# Side-chain changes in a nanobody directed against an isomerase

A glutamate on a helix of the target, an isomerase, is the most distinctive residue of this site: the starting nanobody surrounds it with tyrosines and pairs it with an arginine. Every structure and binding outcome described here is computed rather than measured.

Target sequence: MPQILVDYSAELDFDRQGFAKELHPLIAEVIDTEVAACKTVFRPAVEYVLGDGASDEQMVLVEIKILAGRSTEQRAELTRRVLALLGAYVTVPLAYGVEVTELDRATYRFGHLAAR

Starting nanobody: EVQLVESGGGVVQPGGSLRLSCAASGFTFSNYIMYWYRQAAGIERELIASILKNGNPYYVDSVKGRFTISRDNSENTMYLQMNSLRAEDTGLYYCARLDEEPVEYPSSNRLERYYWGQGTLVTVSS

A model of the two together, with the target as the first chain:
């Protein structure tokens, strides 16, 4: 089940809710899952260093955690398309990256506590 | 040349219905996720619905249960059926596709990264 972590420069102002609403259908299509299974957490980074510390770029790093079993081609397509979507949402100089991390089914659990 | 043409807007009373169409050309329509956005006066365009290549739809909360997005890949056309319309649904309705080409420099506006139609106006008034 997709778990998405977005680390971003705390001072960077972009439409994070809009990004997530387009991100989840994109993930669902590329890896054959459901939007309802996608979870995105935004984590503002108040301190970070890019390279030698001289850059004025903002930062966004995206990690997409999915169960193992998708092909390298599917994972590569996902990173490419998510990078393009993210580039649409940020209008300042940016260092950004997208990575897919595979989850081992034996060591992953997820559940819901439903409303009554 | 990517072209998107919306149609079907008009004036309708609260509680009424309208059906919007988006005719697409200049790309392989069946390969893309398609979107409906709307723009009320003085507000930025907002996403309201998306539809996957296989026809699976997704909605924002404000339209869920009232609007239905669909597509006909053989006709290169996307639709938005709008029921139970409210005054707050008044605005310009756009269909959109993301431009996924790599870029070297930031856009000045996120909307520049999409292909847009001209919009079709929906007015909900008594």
């Amino acid at each position: 089940m997709p778990q998405i972590l977005v680390d971003y420069s705390a001072e960077l102002d972009f439409d994070r809710q809009g990004f997530a609403k387009e991100l989840h259908p994109l993930i669902a299509e590329v890896i054959d899952t459901e939007v309802a299974a996608c979870k995105t957490v935004f984590r503002p980074a108040v301190e970070y260093v890019l390279g030698d510390g001289a850059s004025d770029e903002q930062m966004v790093l995206v990690e997409i955690k999915i169960l193992a079993g998708r092909s390298t081609e599917q994972r590569a397509e996902l990173t490419r398309r998510v990078l393009a979507l993210l580039g649409a949402y940020v209008t300042v100089p940016l260092a950004y990256g997208v990575e897919v991390t595979e989850l081992d089914r034996a060591t992953y659990r997820f559940g819901h506590l439903a409303a009554r | 040349e990517v072209q998107l043409v919306e149609s079907g807007g008009g004036v309708v009373q609260p509680g009424g219905s309208l059906r919007l169409s988006c005719a697409a050309s200049g790309f392989t329509f069946s390969n893309y996720i398609m979107y409906w956005y709307r723009q009320a006066a003085g507000i930025e365009r907002e996403l309201i619905a998306s539809i996957l290549k296989n026809g699976n739809p997704y909605y924002v909360d404000s339209v869920k249960g009232r609007f239905t997005i669909s597509r006909d890949n053989s006709e290169n056309t996307m639709y938005l059926q709008m029921n139970s319309l409210r005054a707050e649904d008044t605005g310009l309705y756009y269909c959109a596709r993301l431009d996924e080409e790599p870029v070297e420099y930031p856009s000045s506006n996120r909307l520049e990264r999409y292909y847009w139609g001209q919009g079709t106006l929906v007015t909900v008034s008594s």

Numbering is sequential along each chain and follows no antibody scheme. The glutamate, target E22, meets binder Y35, Y37, R110 and Y114. Further along its helix, target P25, L26 and E29 face CDR1 and CDR2, while CDR3 covers a second helical stretch, target R80 to Y89, and the loop beyond. Each round alters the incumbent, the best binder design so far.

## Round 1

The changes are L to Y at position 52, in CDR2, and N to Y at position 109, in CDR3. The leucine rests against target P25 and E29; the asparagine only grazes target T91. Grafting both onto the incumbent loosens its predicted grip, and they are dropped. No reliable pose emerges. Crowding at position 52 is plausible, but the changes cannot be separated.

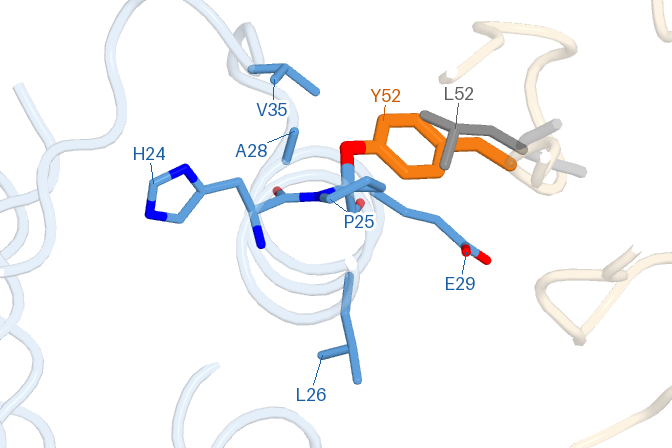
L to Y at position 52 near target P25 and E29, with the old side chain gray, the new one orange and target residues blue. Each close-up shows one of several predicted models, with close polar atoms joined by dashes; the discussion ignores those that don't recur across predictions.

## Round 2

D to N at position 99 neutralizes a CDR3 residue with no stable target contact. The predictions read this as a gain for binding, and it is carried forward. The asparagine makes no stable contact either, but neighbouring binder L98 now reaches target A84, suggesting an indirect effect on the loop.

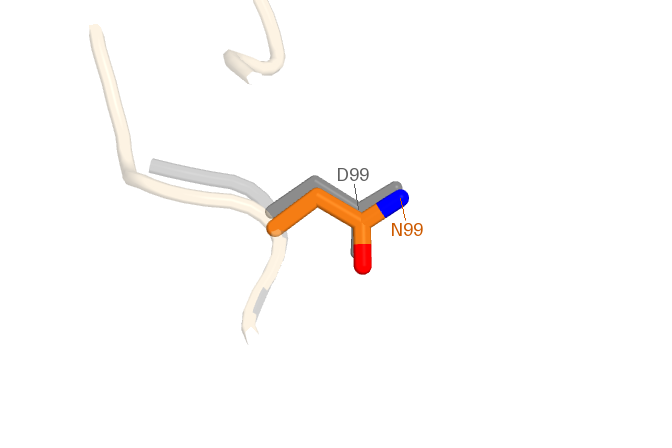
D to N at position 99, with no target residue close enough to draw.

## Round 3

L to S at position 52 shrinks the side chain lying on target P25 and E29. For this variant, predicted binding is far weaker, and the incumbent stands. The complex cannot be modelled with confidence. Small, polar serine probably leaves bare the surface that leucine covers.

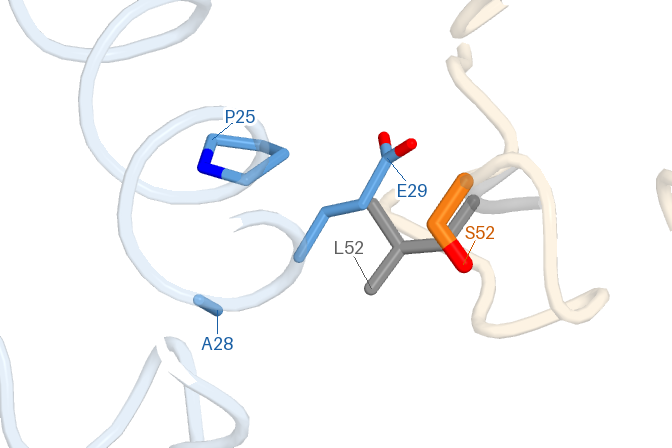
L to S at position 52, beside target P25, A28 and E29.

## Round 4

Y to W at position 58 enlarges a CDR2 ring that sits against target P25 and V35. The change loosens the modelled grip, so tyrosine stays. No dependable pose is found; the bulkier indole may fit this patch less well.

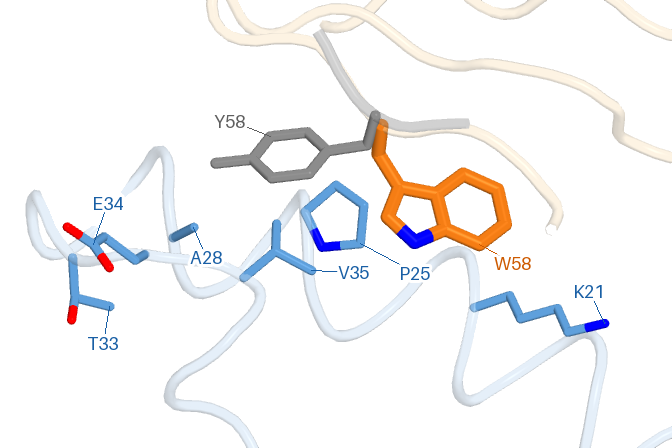
Y to W at position 58, near target P25, A28 and V35.

## Round 5

V to P at position 103 alters a CDR3 residue with no persistent target contact. This registers as a large predicted loss, and the incumbent is unchanged. The variant's placement is uncertain, so contacts offer no explanation. Proline restricts the backbone, which may disfavor the bound loop shape in this particular sequence.

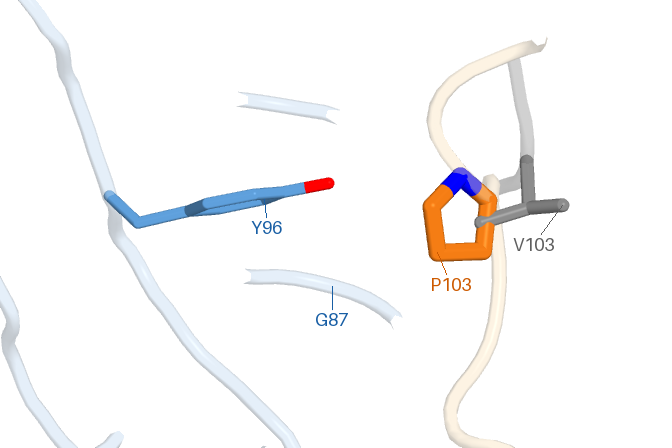
V to P at position 103, with target G87 and Y96.

## Round 6

I to L at position 33 moves the branch point of a CDR1 side chain touching target L26 and E29. The resulting design is predicted to bind far more tightly and becomes the incumbent. The leucine lies against target P25 and L26. Size and hydrophobicity hardly differ, so a better shape match to the helix is the likely cause.

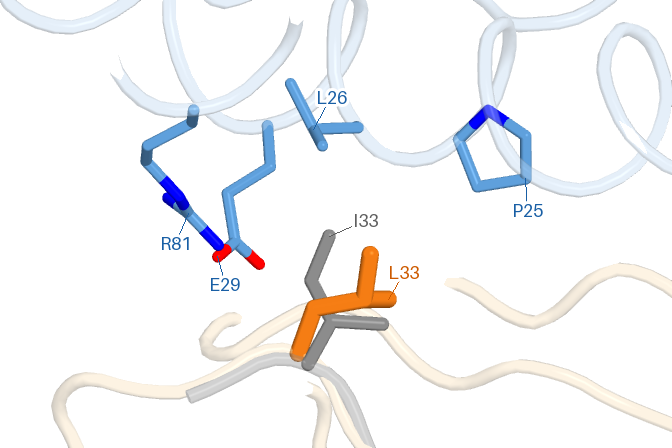
I to L at position 33, with target P25, L26 and E29.

## Round 7

Y to F at position 32, in CDR1, accompanies R to Y at position 113, in CDR3. Binder Y32 has no stable contact, whereas binder R113 leans on target A88 and hydrogen-bonds to the backbone of target G87. Grafting the pair onto the incumbent greatly loosens its predicted grip, and neither is kept. No trustworthy pose results. Losing the arginine's contacts may matter, although neither change is tested alone.

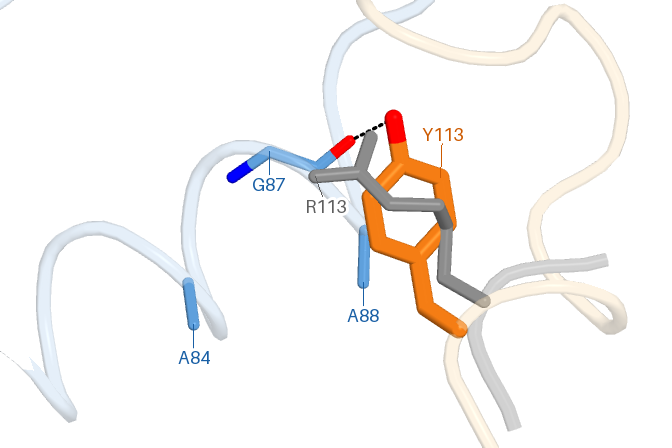
R to Y at position 113, with target A84, G87 and A88.

## Round 8

The changes are K to R at position 53, in CDR2, and Y to L at position 114, in CDR3. The lysine lies along target E29 and makes a backbone hydrogen bond to it; the tyrosine touches and hydrogen-bonds to target E22. Together they amount to a large computed loss and are discarded. The pose is unresolved. Leucine has no hydroxyl to offer the glutamate, but the arginine could also contribute.

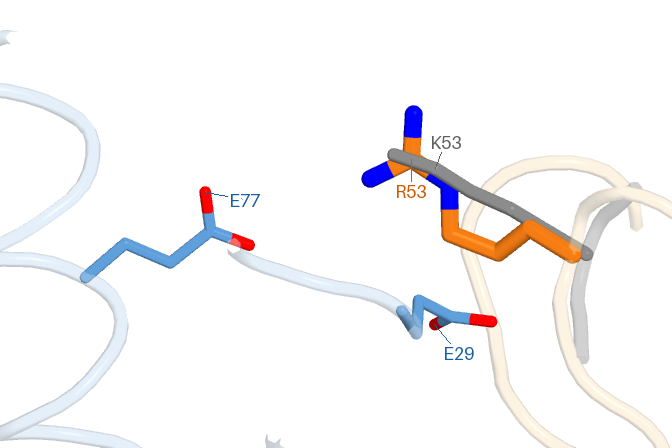
K to R at position 53, laid onto the earlier design's pose, with target E29 and E77.

## Round 9

N to K at position 56 adds a positive charge at a CDR2 position with no lasting target contact. Binding is predicted to tighten, and the lysine is carried forward. It forms a salt bridge with target E34, in a loop just past the first helix. Its length and charge probably recruit an acid that asparagine does not engage.

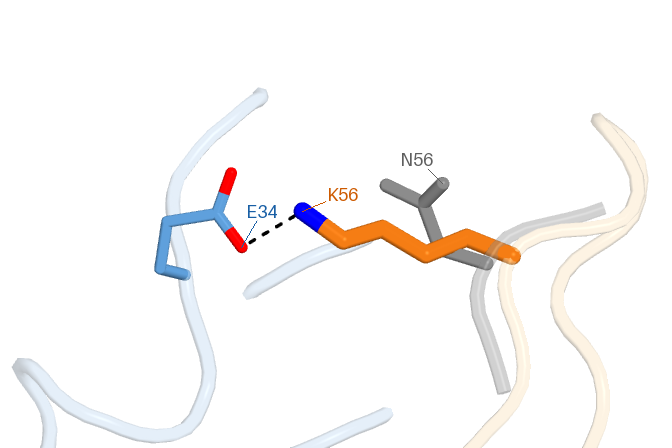
N to K at position 56, with target E34.

## Round 10

L to H at position 52 is paired with Y to L at position 114. The original leucine covers target P25 and E29, and the tyrosine hydrogen-bonds to target E22. Introducing both sharply weakens the modelled grip, so the incumbent remains. No convincing pose is obtained. A polar ring on a packing surface and a missing hydroxyl are each possible causes.

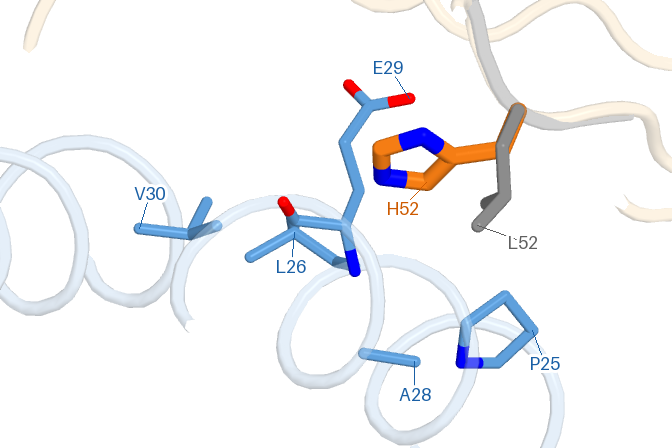
L to H at position 52, laid onto the earlier design's pose, with target P25, L26 and E29.

## Round 11

E to D at position 100 shortens a CDR3 acid that forms salt bridges with target R80 and R81 and rests against target R81 and A84. By the predictions, this is a large loss for binding, and glutamate stays. Aspartate keeps the salt bridges but not the packing. Binder Y32 gains contact with target R81, while binder Y35, L47 and S50 lose their packing against target E22, K21 and P25, respectively. The shorter side chain may maintain its charge pairs by pulling the nanobody off the first helix.

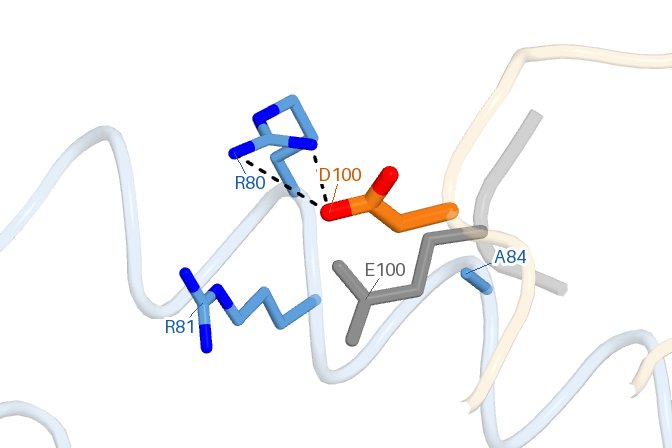
E to D at position 100, with target R80, R81 and A84.

## Round 12

Y to R at position 58 comes with R to Y at position 113. The outgoing tyrosine contacts target P25 and V35, and the outgoing arginine target A88. This combination is expected to bind far more loosely and is set aside. It has no reliable pose. A charged side chain may suit the nonpolar patch facing position 58 poorly, though either change could be responsible.

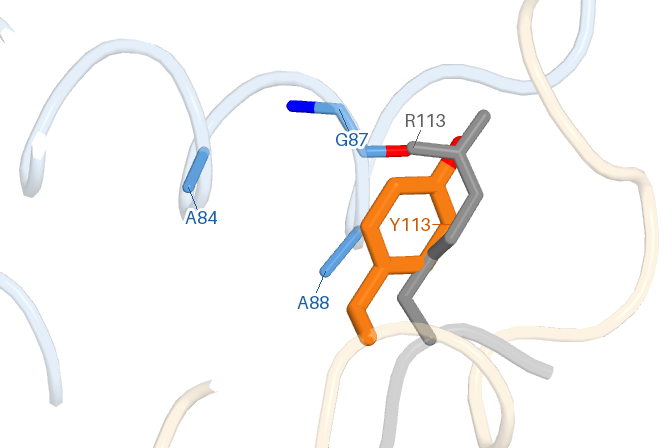
R to Y at position 113, near target A84, G87 and A88.

## Round 13

Y to W at position 58 is combined with E to G at position 100. The tyrosine meets target P25 and V35; the glutamate engages target R80, R81 and A84. Grafting these onto the incumbent greatly loosens its computed grip, and both are dropped. The binding geometry is uncertain. Tryptophan alone is unfavorable in round 4, and glycine plausibly adds to the cost by removing both charge and packing.

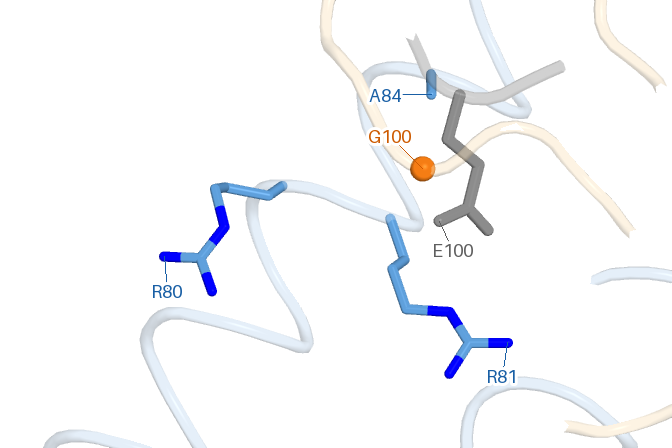
E to G at position 100, with target R80, R81 and A84.

## Round 14

L to Y at position 98 replaces a CDR3 side chain nestled against target A84 and L85. The modelled result is a large loss for binding, so leucine is retained. No pose is well supported. The longer, rigid ring probably lacks room against this helix.

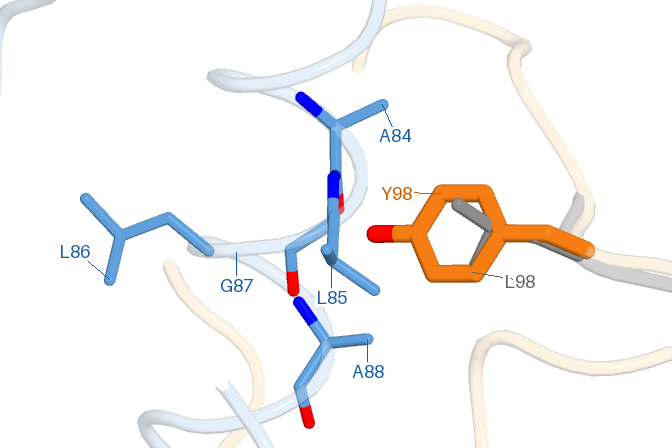
L to Y at position 98, laid onto the earlier design's pose, with target A84, L85 and A88.

## Round 15

E to I at position 100 puts a hydrocarbon in place of the acid that pairs with target R80 and R81 and touches target A84. Predicted binding is weaker, and the incumbent stands. Isoleucine keeps the packing on target R81 and A84 without the salt bridges. Binder N31 and Y32 now engage target R81, and binder L33 gains a backbone hydrogen bond to target E29, but binder L47, S50 and Y114 lose packing on the first helix. The penalty is milder than for aspartate, suggesting that packing matters here at least as much as charge.

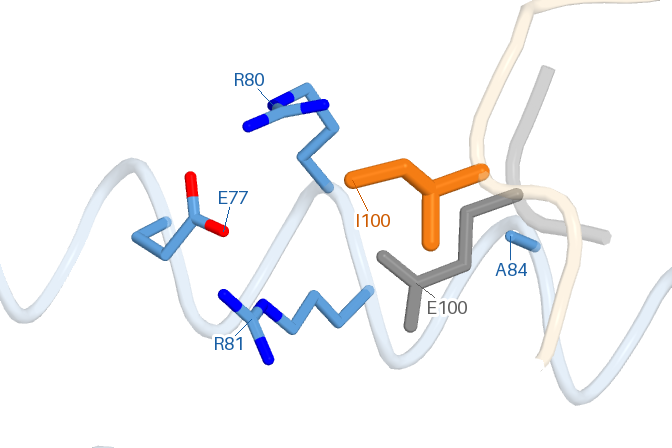
E to I at position 100, with target E77, R80, R81 and A84.

## Round 16

Y to Q at position 35, in CDR1, joins Y to M at position 114. Both rings press against target E22, and binder Y114 also hydrogen-bonds to it. Adding the pair markedly loosens the predicted grip, and neither is kept. The complex has no dependable pose. Dismantling the glutamate's aromatic surround is a likely cause, with each change's share unknown.

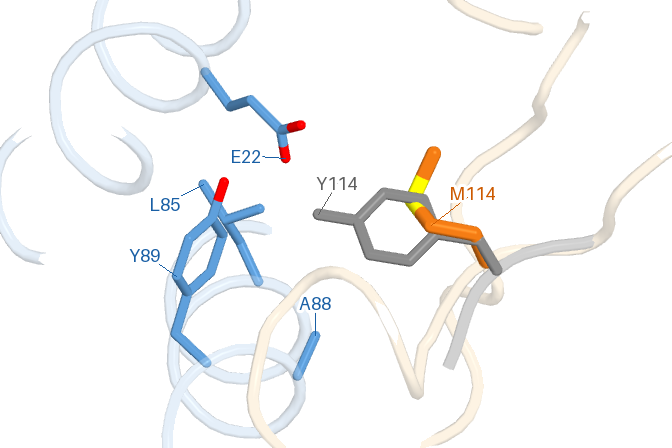
Y to M at position 114, laid onto the earlier design's pose, with target E22, A88 and Y89.

## Round 17

V to P at position 103 is made together with L to Y at position 111. Neither original CDR3 residue has a stable target contact. The predictions show a large gain for binding, and both changes are adopted. The proline rests on target G87 and makes a backbone hydrogen bond to target Y96, in a strand; the tyrosine finds no steady partner. Binder Y35 gains a hydrogen bond to target E22. Target R80 gains a salt bridge with binder E101 and a backbone hydrogen bond with binder E100, which no longer touches target A84.

The same proline is strongly unfavorable in round 5, so its effect appears to depend on context. Binder Y111 may help reshape the loop, but the changes at positions 33 and 56 also separate the two rounds.

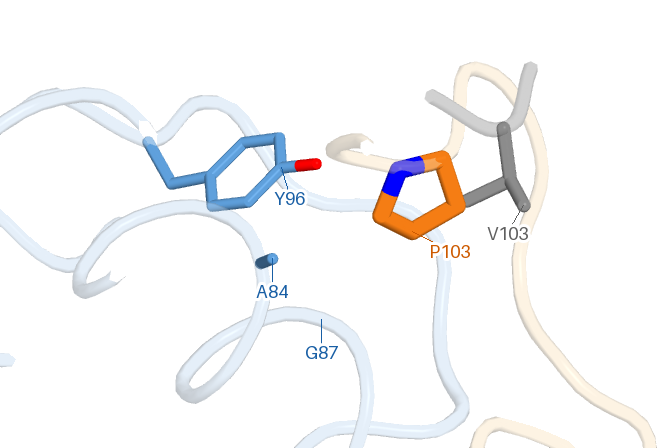
V to P at position 103, with target A84, G87 and Y96.

## The final design and what the target favors

The round 17 design is the best overall and is predicted, with a confidently modelled interface, to bind far better than the start. It carries I to L at position 33, N to K at position 56, D to N at position 99, V to P at position 103 and L to Y at position 111.

Final nanobody: EVQLVESGGGVVQPGGSLRLSCAASGFTFSNYLMYWYRQAAGIERELIASILKNGKPYYVDSVKGRFTISRDNSENTMYLQMNSLRAEDTGLYYCARLNEEPPEYPSSNRYERYYWGQGTLVTVSS

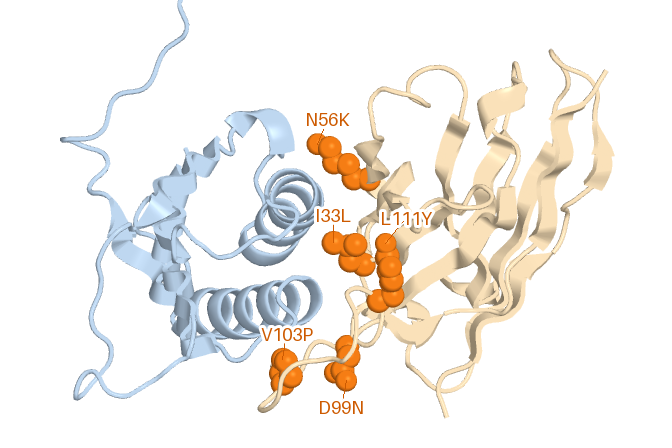
The final complex, with the target pale blue, the binder pale orange and side chains that differ from the start as orange spheres.

On the first helix, the predictions favor keeping hydrogen-bond donors around target E22: tyrosines at binder positions 35, 37 and 114 and arginine at 110. The surface around target P25 prefers closely fitted packing, from leucines at binder positions 33 and 52 and tyrosine at 58. Binder K53 holds target E29, and a lysine at 56 reaches target E34.

On the second helix, the predictions favor leucine at binder position 98, neutral asparagine over aspartate at 99, and a full-length glutamate at 100 facing target R80 and R81. Binder R113 remains against target A88, and binder P106 against the following loop. Proline at binder position 103 is supported only alongside tyrosine at 111 and the earlier retained changes.

The models argue against serine at binder position 52, bulkier side chains at 58 or 98, and shortening or neutralizing the acid at 100. Rings at 52 and replacements at 35, 53, 113 or 114 also look unfavorable, although that evidence comes only from paired changes.